# Fitting a nanobody to a DUF306 domain

The DUF306 domain-containing protein from Gemmatimonadota poses a mixed chemical problem. Its strands expose leucine and valine side chains, while the loops around them carry aspartates. A binder has to cover the nonpolar surface while leaving nearby charges and backbone groups with a partner or with access to water.

Target sequence: MKRLPQLLALAAVLACSDAPFAPTVENMAGDYTAHVLLTSDNAGAVDWIARGATLTLGLGRDGTTSGHLFVPGGGDGGSDLDADMAGVWLLVGGKVSFGQTADTFVRNMDFVPSQDRLSGDHTFDDGTRVRVVLTK

Starting nanobody: QVQLQESGGGLVQAGGSLRLSCAASGYTISNDHSAWYRQAPGKEREFVAAIDGDGKTIYADSVKGRFTISRDNAKNTVYLQMNSLKPEDTAVYYCAALVTVGDDRYLYWGQGTQVTVSS

Computed backbone of the complex, before any changes:
């Protein structure tokens, strides 16, 4: 029996015991605020937080959501995007997905959970990339 | 026209079992997220279980080890097997689906099925 195989097996076990953040309903629940909301396309990029946008998302242990989205000038035809975030959230497949009644980019993209953080980065079919970072 | 129809609710003794079904039409469940929620009288709706398009599952802590969500893609149906039922499981159980069409997602609810667990 070789000593090196046992050392490699022990190192693999230790690496597994140091696994990355494991999201659960319990540890992801809370009140999040967006710090990053960026859109970009072939015409350029916009920092919506810098323009006064706000996004709050409450993730309940009951699987419900609350909060509010306001993006001045970010709606159709240059109108304001102003939406209630009430709905549901699902934590499956290592991602957080939303089912708000309001039809916004929040409902239409997945978020990667990490400790006290939700990160979204999605390019829609029209070529618009949306990046969002929320922390609680 | 997406429709969700729950069935399988009823009255059961504590410690008993029920299997709820959620038959879906107007979309294919294998590509989307499905979930069960419940609402007891005078209480807020609460999450019970979810299953994604890859078959990965998650459960509320209150039901882990007792409830199992599953699906049958051939029947386009999601199930909730409820074992070791307790009086506090008494609620209307709702099926929910988060359906993706192109870039858009849509939330649909069933009408609910009553589960009553007697002591």
């Amino acid at each position: 029996m070789k000593r090196l195989p046992q050392l490699l097996a022990l190192a693999a076990v230790l690496a597994c015991s140091d696994a990355p953040f494991a999201p659960t309903v319990e540890n992801m629940a809370g009140d999040y605020t967006a710090h990053v909301l960026l859109t970009s396309d072939n015409a350029g990029a916009v920092d919506w937080i810098a323009r006064g946008a706000t996004l709050t998302l409450g993730l309940g242990r009951d699987g419900t959501t609350s909060g509010h989205l306001f993006v001045p000038g970010g709606g159709d035809g240059g109108s304001d995007l102003d939406a209630d975030m009430a709905g549901v959230w699902l934590l499956v497949g290592g991602k957080v997905s939303f089912g708000q009644t309001a039809d916004t980019f929040v409902r239409n993209m997945d978020f990667v959970p990490s400790q006290d953080r939700l990160s979204g980065d999605h390019t829609f079919d029209d070529g618009t990339r949306v990046r969002v970072v929320l922390t609680k | 026209q997406v429709q969700l129809q729950e069935s399988g609710g009823g009255l059961v003794q504590a410690g008993g079992s029920l299997r709820l079904s959620c038959a879906a039409s107007g979309y294919t469940i294998s590509n989307d997220h499905s979930a069960w929620y419940r609402q007891a009288p005078g209480k807020e709706r609460e999450f019970v279980a979810a299953i994604d398009g890859d078959g990965k599952t998650i459960y509320a802590d209150s039901v882990k080890g007792r409830f199992t969500i599953s699906r049958d893609n051939a029947k386009n149906t999601v199930y909730l097997q409820m074992n070791s039922l307790k009086p506090e499981d008494t609620a209307v159980y709702y099926c929910a689906a988060l359906v993706t069409v192109g870039d858009d997602r849509y939330l649909y609810w069933g009408q609910g099925t009553q589960v009553t667990v007697s002591s």

All structures and binding outcomes here are computational predictions, and none has been measured. Residues are numbered sequentially along each chain, without an antibody numbering scheme. Each variant is compared with the current lead, meaning the best design so far, which at first is the starting nanobody.

## D103Y

Replacing the binder's D103 with tyrosine makes predicted affinity fall sharply. In the current lead, this CDR3 aspartate rests against target F124 and D125 and hydrogen-bonds to the D125 backbone, despite the two neighboring negative charges. Tyrosine removes that charge pairing but adds a bulky ring, which may not fit beside the loop. The variant cannot be placed reliably on the target, so its contacts are unknown.

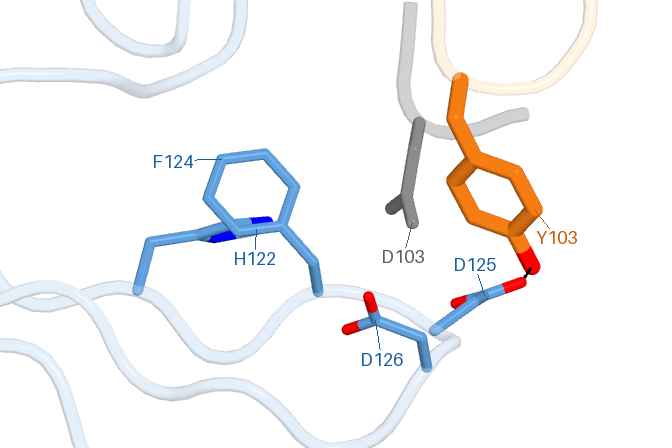
D103Y, with the old side chain in gray, the new one in orange, and target H122, F124, D125 and D126 in blue. Throughout, dashed lines are the polar contacts of just the one model drawn; the discussion ignores those that don't recur across predictions.

## R105S

Predicted affinity falls steeply with R105S, also in CDR3. The arginine forms a salt bridge with target D110 and a hydrogen bond with target S97. It also lies along target R107 and N108, bonding to both through its backbone. Serine is short and uncharged, so it probably cannot tie these parts of the site together. No dependable complex emerges.

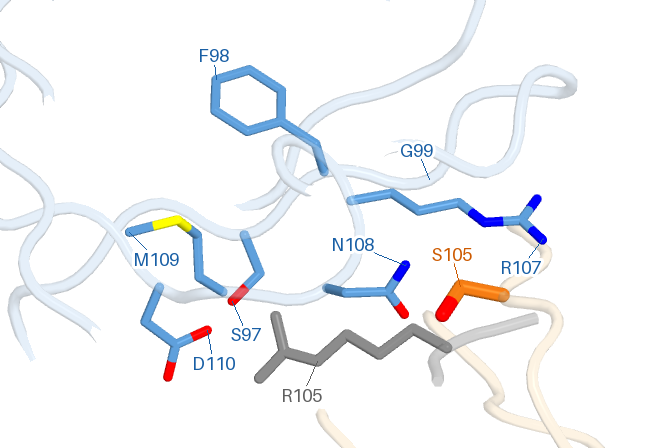
R105S near target S97, F98, G99 and R107 through D110.

## R105W

Tryptophan at binder position 105 also brings a large fall in predicted affinity. It offers ample surface, but its rigid, neutral ring cannot reproduce the salt bridge to target D110. The binding geometry is uncertain, though the result suggests that size alone does not replace arginine.

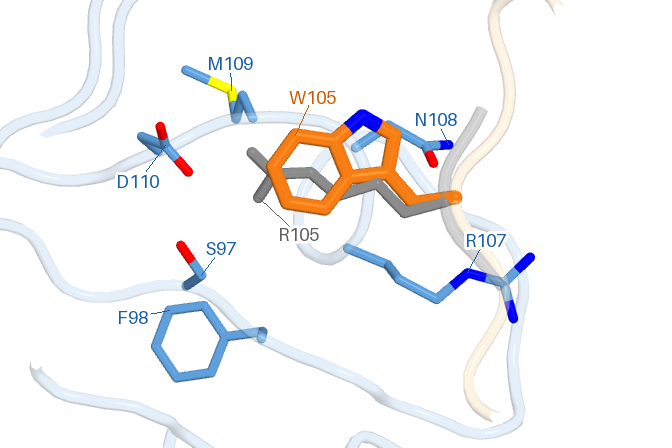
R105W laid onto the current lead's pose, with target S97, F98 and R107 through D110.

## K56T

With K56T in CDR2, predicted affinity is essentially unchanged. The lysine touches target G93, whereas threonine finds no lasting partner. Elsewhere, binder F47 gains contact with target G63, and binder Y37 loses its hydrogen bond to the backbone of target W89. The lysine appears to add little overall, and the current lead stays as it is.

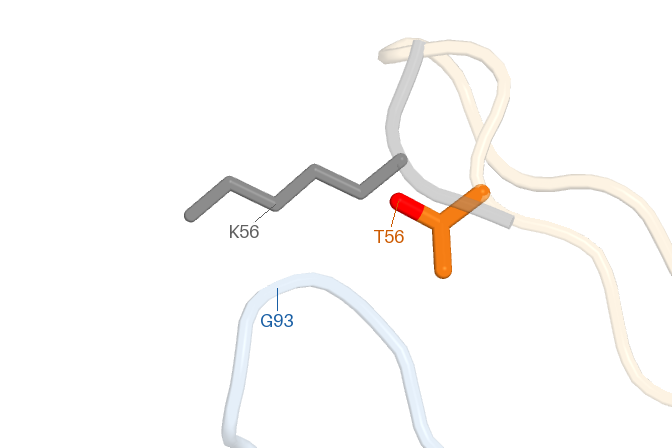
K56T beside target G93.

## D103F

Predicted affinity falls when the binder's D103 becomes phenylalanine. An aromatic ring might seem a natural partner for target F124, but the variant has no trustworthy placement that would show such a pairing. As with tyrosine, a ring may disturb the fit that aspartate makes against target F124 and D125.

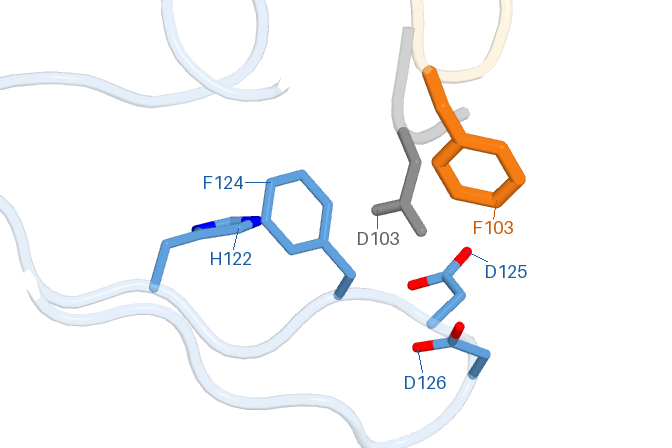
D103F with target H122, F124, D125 and D126.

## R105Q

The R105Q edit causes a steep fall in predicted affinity. Glutamine can form hydrogen bonds, but it is shorter than arginine and has no charge to offer target D110. Again the complex is too uncertain to inspect. Small, aromatic and amide replacements all fare poorly, which points to arginine's combination of reach and charge.

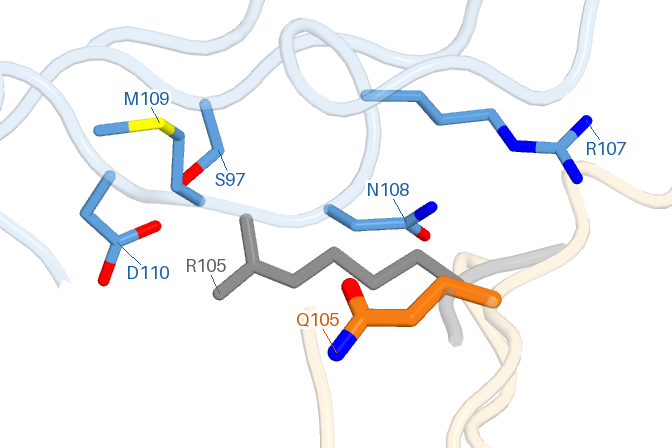
R105Q superimposed on the current lead's pose, with target S97 and R107 through D110.

## K56D

Predicted affinity rises sharply with K56D, and this variant becomes the current lead. Aspartate touches target G93, just as lysine does. Elsewhere, binder H33 loses its hydrogen bond to target S97, and binder R105 no longer rests against target N108.

These contacts do not explain the gain. Because threonine makes no difference here, simply removing the positive charge seems insufficient, and a short acidic side chain may suit this position in its own right.

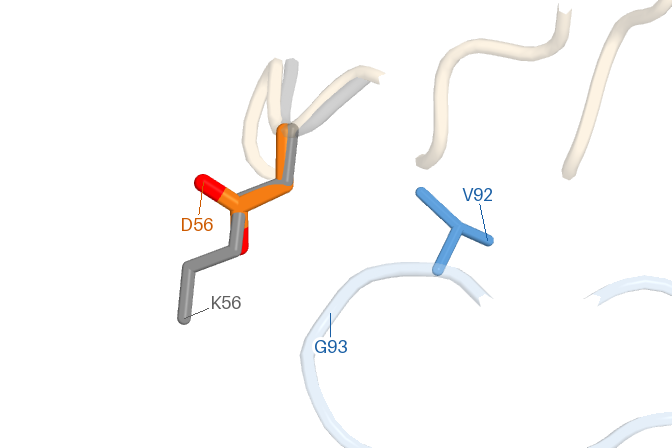
K56D next to target V92 and G93.

## H33I

Adding H33I in CDR1 makes predicted affinity rise. In the current lead, the histidine touches target L90 and no longer bonds to target S97. Isoleucine sits against target V92 instead. A branched hydrocarbon plausibly suits this leucine and valine surface better than a polar ring, which is costly to bury without a partner. The current lead now carries K56D and H33I.

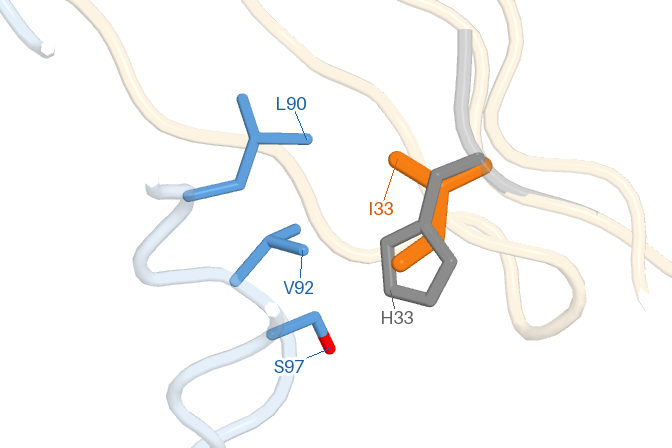
H33I among target L90, V92 and S97.

## L98R

A large fall in predicted affinity follows L98R in CDR3. The leucine's close contact with target F98 gives way to a hydrogen bond from arginine to that residue's backbone. Binder R105 gains contact with target M109, while binder L107 loses target V88. The likely cost is a charge placed in a largely nonpolar part of the interface, where a hydrogen bond does not repay the loss of surrounding water.

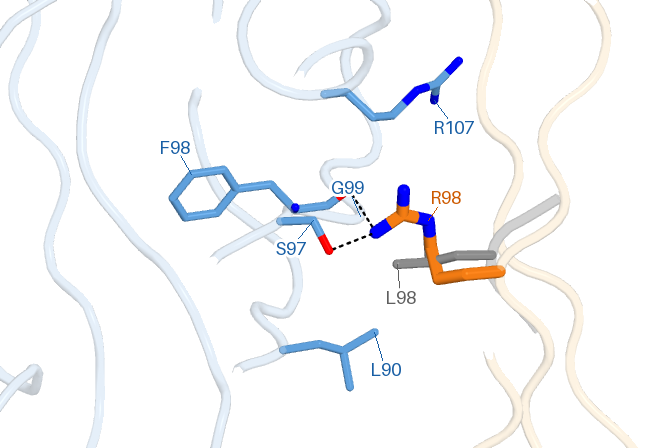
L98R with target L90, S97, F98, G99 and R107.

## I58D

Predicted affinity holds about level with I58D in CDR2. Aspartate touches target L91 and V92, as isoleucine does, and binder Y37 and A50 gain contact with target L90 and V92, respectively. Position 58 apparently does not require a hydrophobic side chain, and added contacts do not by themselves make a better design. The edit is not carried forward.

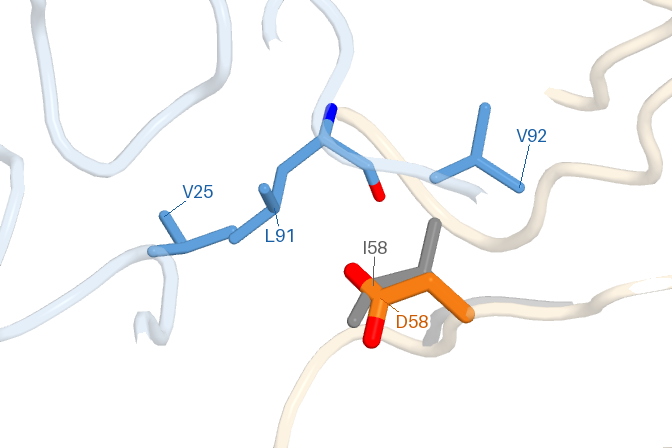
I58D near target V25, L91 and V92.

## I58N

When the binder's I58 becomes asparagine, predicted affinity rises. The new residue gives up target V92, stays against target L91 and adds a hydrogen bond to the L91 backbone. Binder A35 now meets target L90, and binder Y37 both touches target G63 and bonds to its backbone.

Asparagine is about the size of aspartate, but its neutral amide can donate a hydrogen bond. That may explain the difference between them, although the changes elsewhere could contribute. I58N joins K56D and H33I in the current lead.

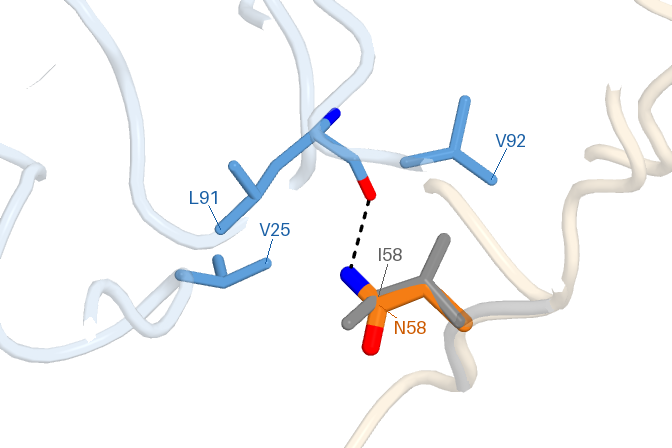
I58N alongside target V25, L91 and V92.

## R105G

With R105G, predicted affinity falls. Glycine keeps the backbone hydrogen bonds to target R107 and N108, but loses the packing against R107 and the salt bridge to target D110. Binder Y37 also loses its hold on target G63. Since the backbone bonds at position 105 survive, the side chain itself seems to matter. This variant comes from a different lead than the other R105 edits, so its milder fall does not show that glycine is the better substitute.

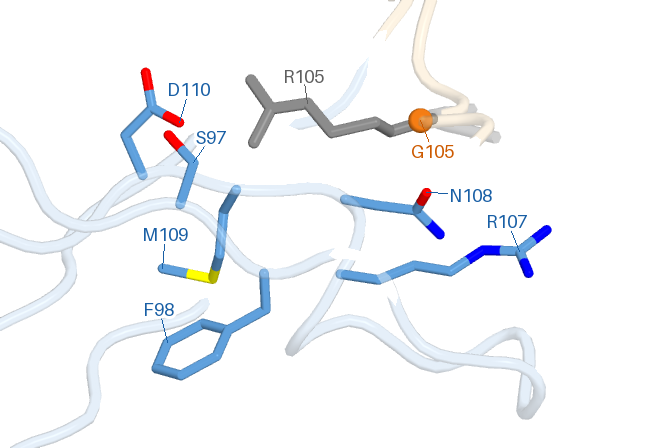
R105G beside target S97, F98 and R107 through D110.

## A50L

Enlarging A50 in CDR2 to leucine makes predicted affinity fall. Alanine touches target V92, and leucine reaches target L90 as well. However, binder I33 loses V92, binder A35 loses L90, and binder Y37 loses its bond to the target G63 backbone. New contacts from binder R105 to target N108 and the M109 backbone do not make up the difference. The leucine probably crowds a patch that its neighbors already cover.

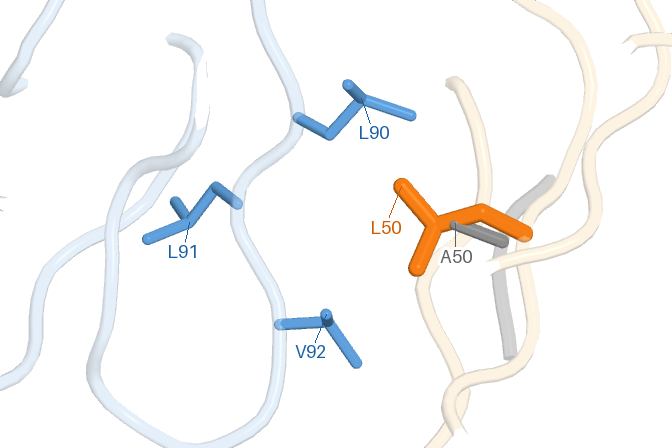
A50L with target L90, L91 and V92.

## D103E

Predicted affinity stays about the same when the binder's D103 becomes glutamate. The longer acid keeps the contacts with target F124 and D125, including the backbone hydrogen bond and the nearby like charge. Elsewhere, binder R105 trades packing against target R107 for a bond to target S97, and binder E44 approaches the similarly charged target D62. The extra methylene seems tolerated, but the current lead keeps aspartate.

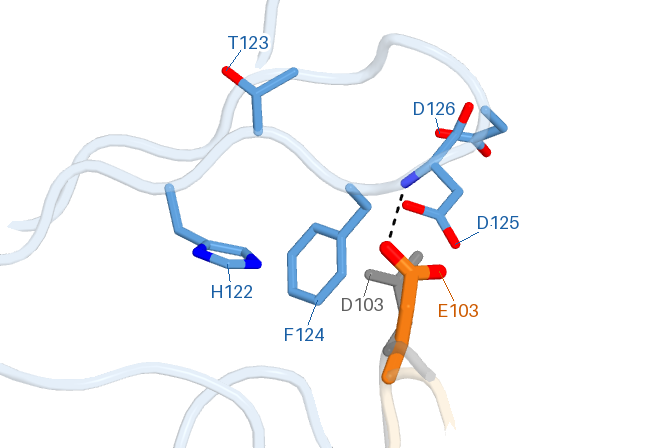
D103E near target H122 through D126.

## D103R

Reversing the charge with D103R makes the binder's predicted affinity fall. Arginine forms a salt bridge with target D126, but abandons target F124 and D125, including the backbone hydrogen bond. Binder A35 also loses target L90, and binder Y37 loses its bond to target G63. A close fit to this acidic loop appears to count for more than complementing its charge.

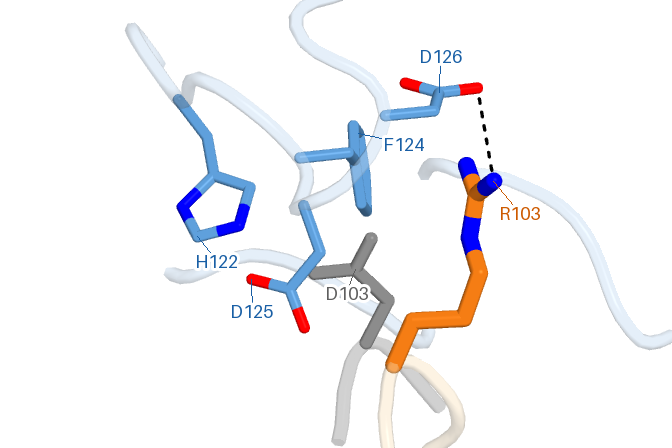
D103R beside target H122, F124, D125 and D126.

## The final design: H33I, K56D and I58N

The best design of the series carries H33I, K56D and I58N. Its predicted affinity is far above that of the starting nanobody, and its interface is modelled with confidence.

Final sequence: QVQLQESGGGLVQAGGSLRLSCAASGYTISNDISAWYRQAPGKEREFVAAIDGDGDTNYADSVKGRFTISRDNAKNTVYLQMNSLKPEDTAVYYCAALVTVGDDRYLYWGQGTQVTVSS

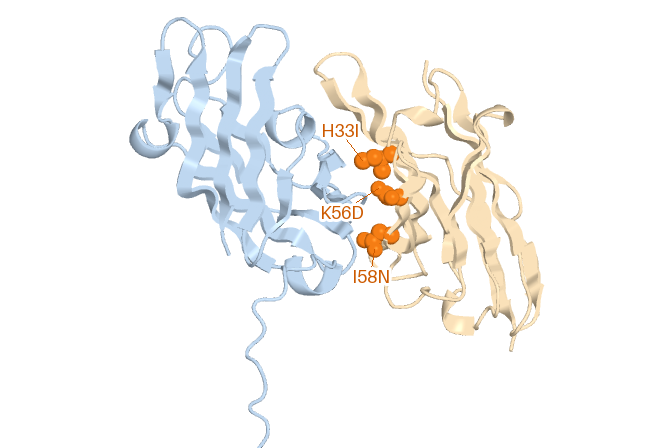
The whole final complex, with the target in pale blue, the binder in pale orange and the side chains changed by H33I, K56D and I58N as orange spheres.

## What this target wants from a binder

Over the target's V88, L90, V92 and F98, the predictions favor nonpolar side chains of fitting size: isoleucine at binder position 33, alanine at 50 and leucine at 98. Binder A35, Y37, F47, L107 and W109 also cover this surface, with Y37 and F47 bonding to the target backbone, although no variant tests them.

Beside that patch, the predictions favor short polar residues in CDR2: aspartate at 56, next to target G93, and asparagine at 58, bonded to the backbone of target L91. In CDR3 they favor aspartate or glutamate at 103, against target F124 and D125, and arginine at 105, paired with target D110.

They disfavor aromatic rings or arginine at binder position 103, loss of the arginine at 105, a positive charge at 98 and the bulk of leucine at 50. In these models, a new salt bridge or hydrophobic contact has to be weighed against the interactions that it displaces.